A helical minibinder against GrpE, one mutant at a time

A phenylalanine stands on a long helix of the target, ringed by leucines and valines, and several greasy side chains of the binder gather on it. The target is GrpE from Planctomycetota, a bacterial protein that helps the DnaK chaperone exchange its nucleotide. Every structure and outcome here is computed; none is measured.

Target sequence: MAVNQPGQSDFTGGGSESPDVKNAPDAEVSPTIDMVQVLTSERDDLKDQLLRTRAEMDNIRKRLNRERDEERRYAALPVVRELLPAFDNLQRAVDAGQRDHNADVLLQGVQMVLKQLDDVLSRLNVKTIPSVGLAFDPNVHEALQQVPTAEHPPMTVLQELERGFQIHERVIRPSKVIVAAAPQEK
Starting binder sequence: GKEKKAVKKLIKLFKSFYQDLKKLVIAIAERIEKRIEEAEESGDPRAYLDVEDDIIEGKAELLEFIAEFIRDLKAFIELLKKAREEEKKKKKS

Predicted complex (target, then binder):
Amino acid sequence: MAVNQPGQSDFTGGGSESPDVKNAPDAEVSPTIDMVQVLTSERDDLKDQLLRTRAEMDNIRKRLNRERDEERRYAALPVVRELLPAFDNLQRAVDAGQRDHNADVLLQGVQMVLKQLDDVLSRLNVKTIPSVGLAFDPNVHEALQQVPTAEHPPMTVLQELERGFQIHERVIRPSKVIVAAAPQEK
Amino acid sequence: GKEKKAVKKLIKLFKSFYQDLKKLVIAIAERIEKRIEEAEESGDPRAYLDVEDDIIEGKAELLEFIAEFIRDLKAFIELLKKAREEEKKKKKS
Repeated sequence: MAVNQPGQSDFTGGGSESPDVKNAPDAEVSPTIDMVQVLTSERDDLKDQLLRTRAEMDNIRKRLNRERDEERRYAALPVVRELLPAFDNLQRAVDAGQRDHNADVLLQGVQMVLKQLDDVLSRLNVKTIPSVGLAFDPNVHEALQQVPTAEHPPMTVLQELERGFQIHERVIRPSKVIVAAAPQEK
Repeated sequence: GKEKKAVKKLIKLFKSFYQDLKKLVIAIAERIEKRIEEAEESGDPRAYLDVEDDIIEGKAELLEFIAEFIRDLKAFIELLKKAREEEKKKKKS
């Protein structure tokens, strides 16, 4: 009787002693409770691991966002850094021009600075948007005025009023232009 | 003489450019900072597209400013060359 009080239950005699043996789940409760406790502990461990992983991901996300925001705040600094050698050479040209009272030395120094500045623009991958002589392209040009003329086809760019720029494929500012219009017939 | 005037003009050009560059860089940084704060307050990650646009616009403003300085230097070079040619003609005559 100590043998299988719950277990006689449904397995040993099919209701040999009590027709209401349907209450016999107690025999299975002890192994089932052990499995539930194991699974609950494993679920809790996994839940803790998930929470720690999420906290770690949140910390990484916050750090990356701070680094990105700082880069954004100071996005102009790389351009300034490229200018520093030209500033140094401009100062040298001024100092040499003052010391030597020599316009040729000053001219050579300023011409070198000019080349350095052109090189900076080139290294920054900045391209001007060509306009004069081309057909008007509303993707990269902005027409401020139309001039009737027979000398050029309609919508030919006659004059560039303001230079446009693009970085790679993105138009930063369109070239502002005057375009040809059809000549007035009468 | 004319060399001293040319040096003084170059100093004024450089000083003006340097001061205006500092103001422009600071203004760009402040504008981007304000837009980042607005994007953070909105809670919408798409608001950072506006931040990226301000960065690109700020770089364009800097490049335009540099291009204007290049034009000023070219104009200074031409004035200096003309002054040199006029002085050489006076000495020959």

That phenylalanine is F87. In the starting model, helix 1 of the binder lays F14, F17 and L21 on it, while helix 2 sends F69, I70 and L73 to the target's leucines L90, L114 and L117. Charges sit nearer the edges: the binder's E33 pairs with the target's R73, E52 with R72, and R84 with D104. The starting design is the first reference, and each mutant is compared with the reference of its moment.

Q: Can the F69->K, K74->R mutant out-bind the reference?

A: No, it is predicted to fall short. Both positions are on helix 2. F69 packs on the target's L90 and L117, and K69 only grazes L117. R74 still packs on L114 and adds a salt bridge with the target's D118. A likely reason for the loss is that a charged lysine replaces an aromatic ring among leucines, and the new salt bridge does not make up for it.

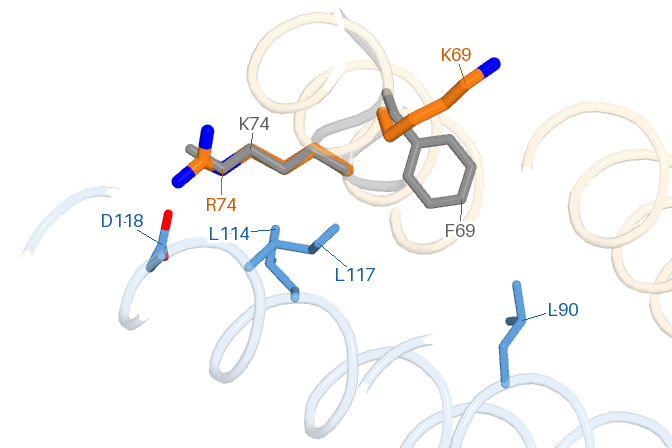
Close-up of F69->K and K74->R, with the old side chains in gray, the new ones in orange and the target's L90, L114, L117 and D118 in blue. Only one of the repeated predictions is pictured each time, with dashes for its possible hydrogen bonds; the discussion ignores those that don't recur across predictions.

Q: Assess whether I66->R together with L80->Q damages binding to the target.

A: It does; predicted binding suffers badly. In the reference, I66 packs on the target's L83 and L121, and L80 on L106 and L107, all greasy partners. The model gives no trustworthy placement for this mutant, so its new contacts can't be read. Putting a charge and a polar amide into oily surroundings probably hurts, though the two shares can't be separated.

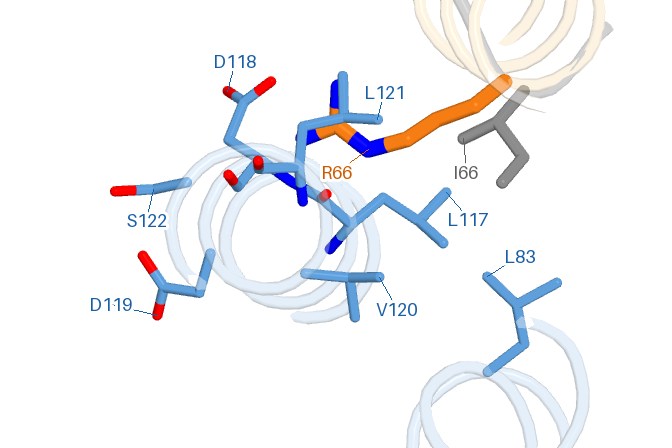
I66->R laid onto the earlier design's pose, near the target's L83, L117, D118, D119, V120, L121 and S122.

Q: Y18->Q and R71->E: keep or toss, binding-wise?

A: Keep; predicted binding improves. Y18 is on helix 1 and R71 on helix 2, and neither has a steady contact with the target before or after the substitution. The contacts therefore don't explain the gain. Both substitutions are carried forward, and this mutant becomes the reference.

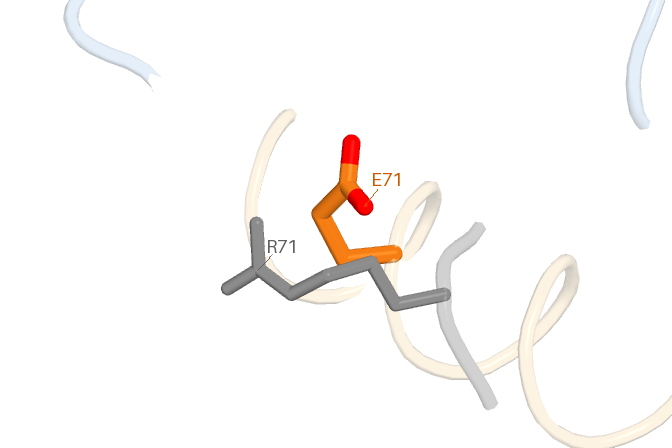
Close-up of R71->E, with no target residue close enough to be drawn.

Q: In a hypothetical where the reference acquires I11->L and F69->W, which direction would binding move?

A: Downward, most likely, by the model's prediction. L11, on helix 1, keeps the target's V94 but loses Q98. W69 keeps L90 and L117 and adds F87, yet the binder's F17 lets go of F87 and I70 loses L121. Perhaps the larger tryptophan crowds its neighbors, so that its own extra contact costs others. The reference stays as it was.

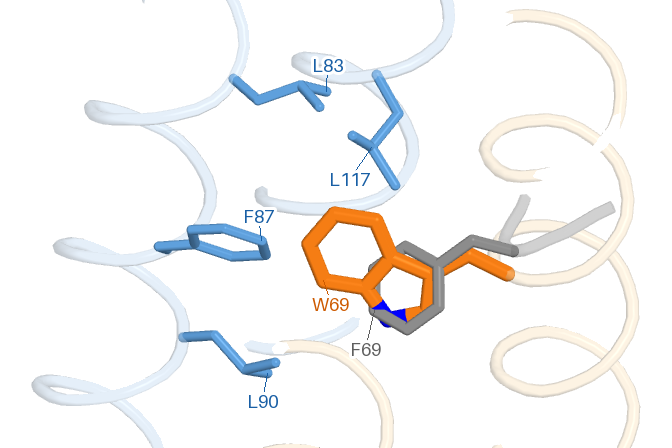
Close-up of F69->W beside the target's L83, F87, L90 and L117.

Q: I'd be much obliged if you could tell me whether I11->W with L80->S improves the affinity of this binder for the target.

A: No, predicted affinity drops. W11 keeps V94 on the target and trades Q98 for Q91. S80 keeps L107 but loses L106, and the binder's E3 loses a hydrogen bond to the backbone of A103. The small, polar serine offers less greasy surface to the target's leucines, which may be part of the cost; the tryptophan's share is unknown.

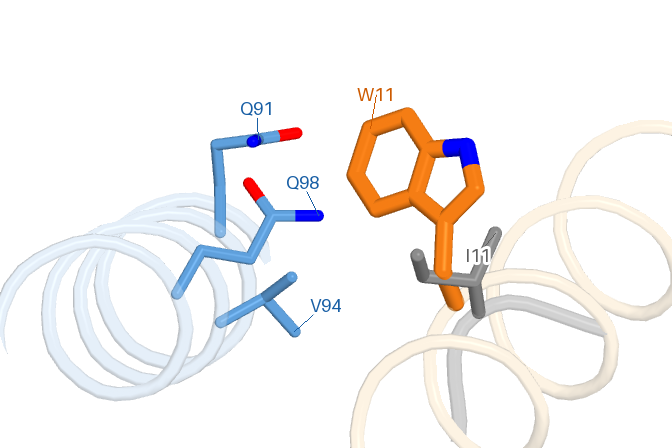
Close-up of I11->W beside the target's Q91, V94 and Q98.

Q: Statement: E3->S plus K81->L would impair recognition of the target. True?

A: Not true; recognition is predicted to stay steady. At the start of helix 1, E3 packs on the target's N102 and A103 and bonds to the backbone of A103. S3 shifts to H101, with hydrogen bonds to the backbone of H101 and N102. On helix 2, L81 only brushes L107, where K81 packs. The serine's new hydrogen bonds may offset the contacts lost. The reference is unchanged.

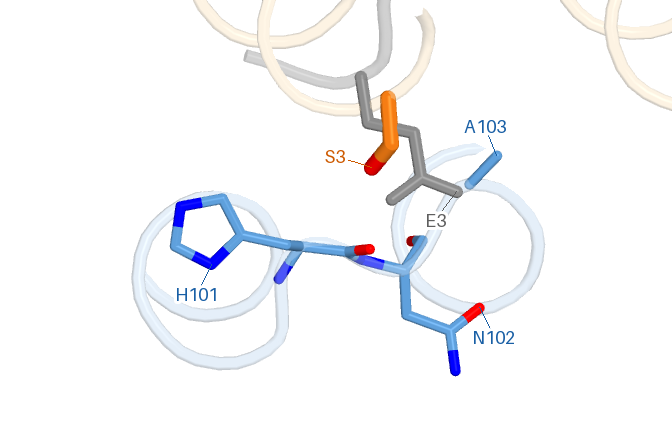
Close-up of E3->S beside the target's H101, N102 and A103.

Q: Can the L10->V, K59->S mutant out-bind the reference?

A: No, it is predicted to fall far short. L10, on helix 1, packs on the target's L90 and V94; V10 reaches L106 instead. Nearby, F14 leaves F87 for V94 and V110, and V7 gives up G97 and Q98. On helix 2, S59 loses K59's packing on A75. The shorter valine may fill its place poorly and let helix 1 resettle, but K59->S could also contribute.

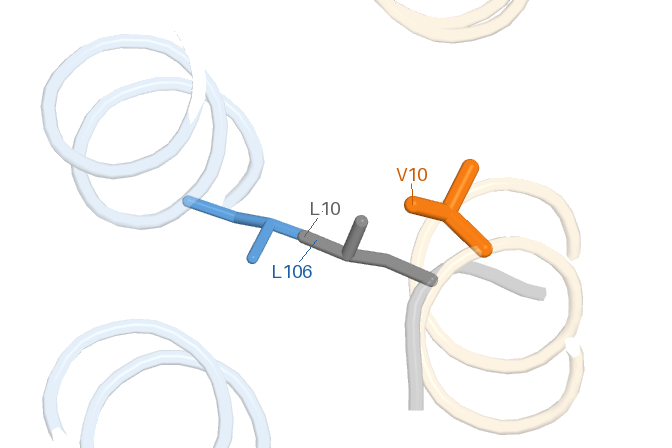
L10->V, with the old binder laid onto the new pose, beside the target's L106.

Q: Assess whether F14->Y and I56->E damage binding to the target.

A: They don't; binding is predicted to be stable. Y14, on helix 1, keeps L90 on the target, exchanges packing on F87 for V94, and hydrogen-bonds to Q91. On helix 2, I56 packs on the target's R170, while E56 meets it through a hydrogen bond from its own backbone. Tyrosine keeps the aromatic ring and adds a polar group, a plausible reason for the even result. The reference stands.

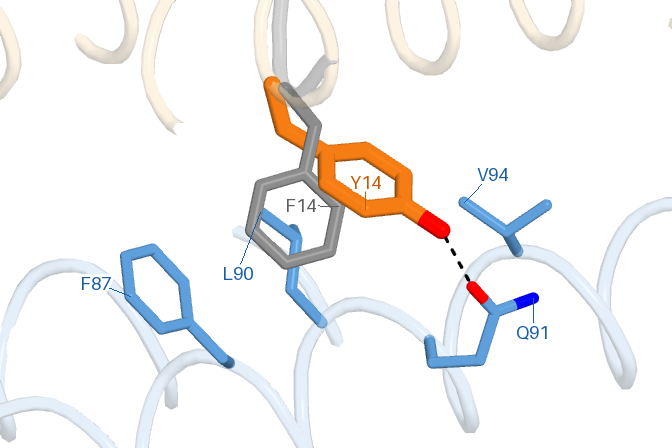
Close-up of F14->Y beside the target's F87, L90, Q91 and V94.

Q: I36->L and E68->G: keep or toss, binding-wise?

A: Either. Binding is predicted to be unaffected, so the reference stays. L36, on helix 1, packs on the target's D69 and R72 just as I36 does; the two side chains are alike in size and greasiness. E68, on helix 2, barely meets R173, so glycine gives up little direct contact there.

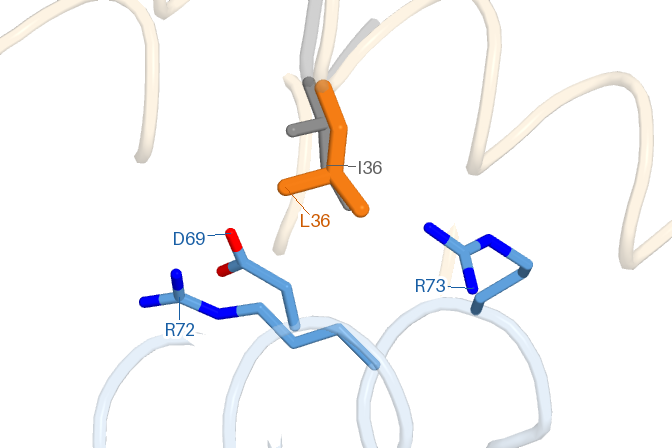
Close-up of I36->L beside the target's D69, R72 and R73.

Q: In a hypothetical where the reference acquires E40->Q and A67->I, which direction would binding move?

A: Upward, most likely, by the model's prediction. At the end of helix 1, E40 sits near the target's D69, like charge against like; Q40 hydrogen-bonds to it instead, and the binder's Y48 now does too. On helix 2, A67 touches only F165, while I67 packs on L121, F165 and I172. Relief of repulsion and a better-filled greasy spot are both plausible causes, and nothing here separates them. Both substitutions are carried forward in a new reference.

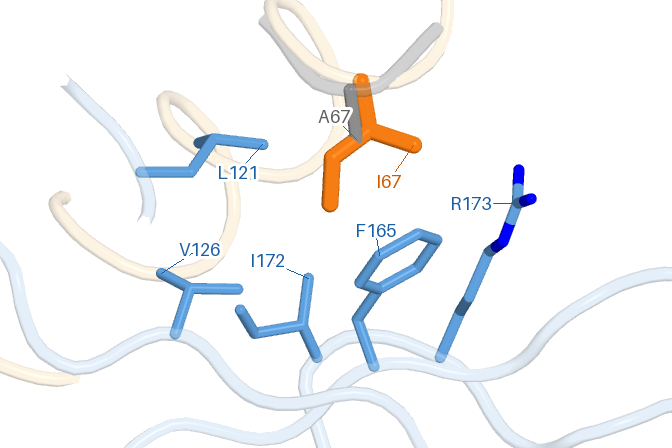
Close-up of A67->I beside the target's L121, V126, F165, I172 and R173.

Q: I'd be much obliged if you could tell me whether A29->H with L80->I improves the affinity of this binder for the target.

A: No, predicted affinity is steady. H29, on helix 1, packs on the target's R73 and Y74, and its side chain hydrogen-bonds to the backbone of R73, where A29 hardly reaches. I80 slips off L106 and L107 and just grazes A103. The gain at one end may balance the loss at the other.

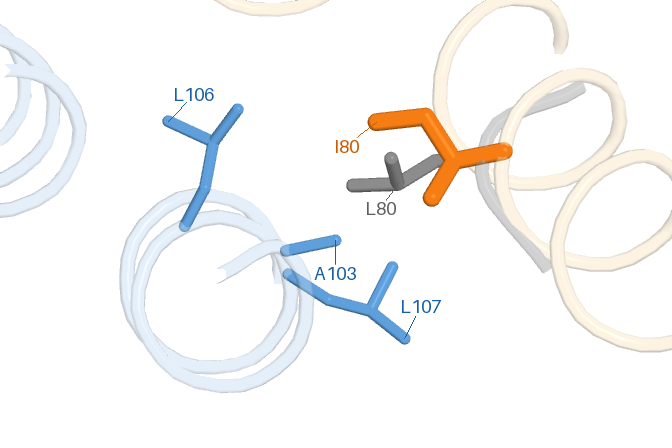
Close-up of L80->I beside the target's A103, L106 and L107.

Q: Statement: I11->K plus L63->A would impair recognition of the target. True?

A: Not true; recognition is predicted to stay steady. K11 still packs on the target's V94 but not Q98. A63, on helix 2, has only faint contact where L63 packs on V126, I167 and I172. Such losses might suggest a weaker mutant. The binder's I66 gains L117 and L121, which may compensate, but the contacts don't settle it.

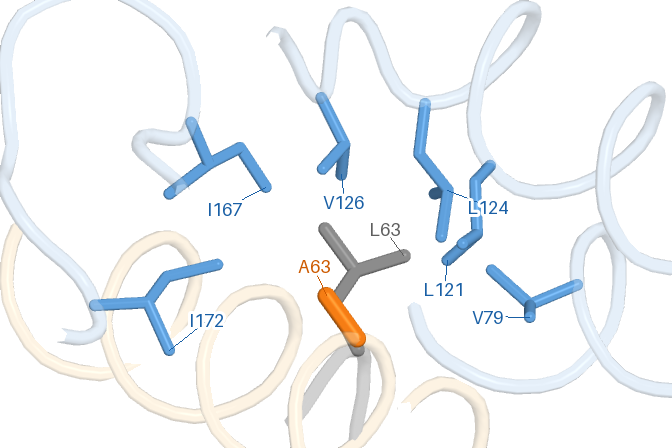
Close-up of L63->A beside the target's V79, L121, L124, V126, I167 and I172.

Q: Can the V51->M, I70->Y mutant out-bind the reference?

A: No, it is predicted to fall short. Both positions are on helix 2. M51 packs on the target's R72 as V51 does. Y70 holds L114 and gains a hydrogen bond to D118, but gives up L117 and L121. The binder's Y48 also loses D69. Trading greasy contacts for a polar one is a possible reason, though the pair is not separated.

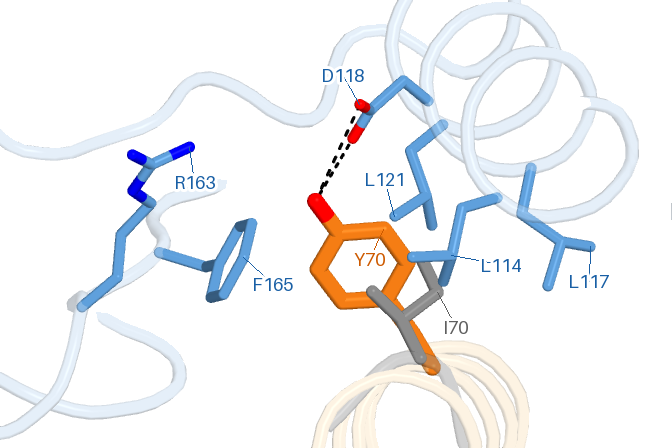
Close-up of I70->Y beside the target's L114, L117, D118, L121, R163 and F165.

Q: Assess whether I28->S and L80->I damage binding to the target.

A: They don't; binding is predicted to be stable. I28, on helix 1, barely meets the target's A76, so serine has little to lose there. I80 has only a light touch on L107, yet it remains greasy, which may be enough at this position. The reference holds.

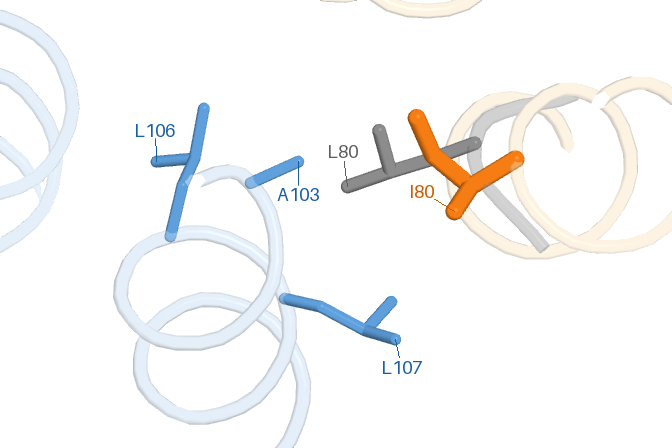
Close-up of L80->I, from the mutant with I28->S, beside the target's A103, L106 and L107.

Q: L73->I and L80->F: keep or toss, binding-wise?

A: Either. Binding is predicted to be unaffected. On helix 2, I73 keeps the target's L114 but loses V110, while F80 keeps L106 and L107 and adds A103. Helix 1 loosens a little, with L10 losing L90. Both new side chains are still greasy, which fits a level result.

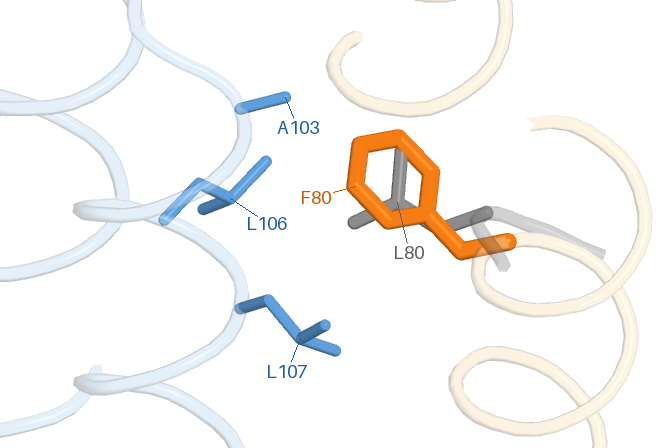
Close-up of L80->F beside the target's A103, L106 and L107.

Q: In a hypothetical where the reference acquires F17->V and E33->D, which direction would binding move?

A: Probably nowhere; it is predicted to stay flat. Both are on helix 1. V17 still packs on the target's F87, and D33 keeps the salt bridge with R73. The greasy contact and the charge pairing both survive in smaller side chains, which likely explains the tie.

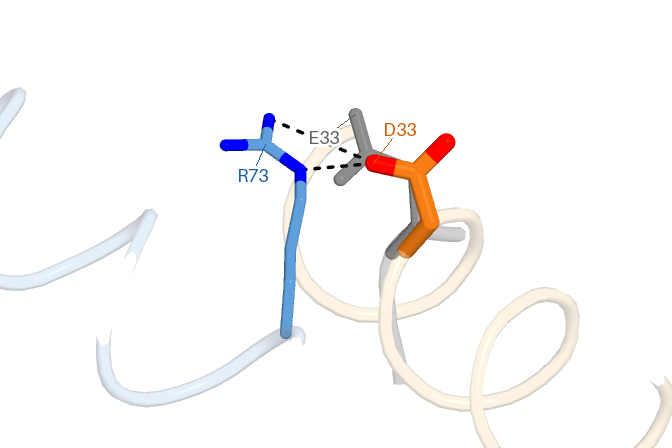
Close-up of E33->D beside the target's R73.

The best design overall is therefore the reference carrying Y18->Q, R71->E, E40->Q and A67->I, predicted to bind far better than the start.

Final binder sequence: GKEKKAVKKLIKLFKSFQQDLKKLVIAIAERIEKRIEEAQESGDPRAYLDVEDDIIEGKAELLEFIIEFIEDLKAFIELLKKAREEEKKKKKS

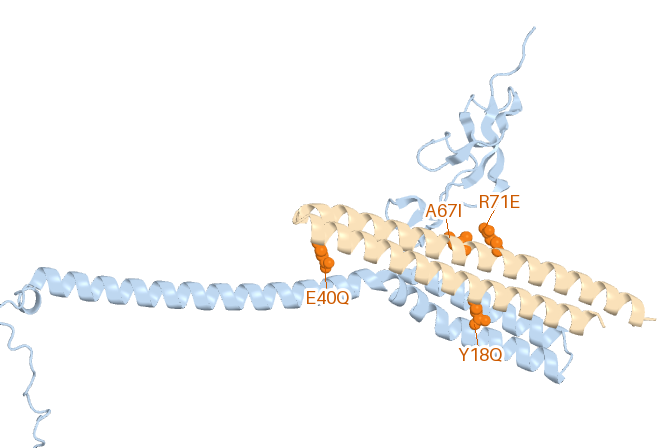
The whole final complex, target in pale blue and binder in pale orange, with the side chains that differ from the start as orange spheres.

What does this target want from a binder? The predictions favor a greasy core on two helices: L10, F14 and F17 on the first, and I66, I67, F69, I70, L73 and L80 on the second, facing the target's F87, L90, V94, L106, L114, L117 and L121. Position 69 favors phenylalanine over lysine or tryptophan, and position 70 isoleucine over tyrosine, though each was tried alongside another substitution. Position 80 tolerates isoleucine or phenylalanine; its polar versions appear only in weaker mutants, again in pairs. Position 14 accepts tyrosine, and position 11 even lysine, in mutants that tie. At the rim, acids suit the target's R72 and R73, while near D69 a neutral, hydrogen-bonding side chain looks safer than another acid. Avoid charge in the greasy core, and don't count on one new polar contact to repay lost packing.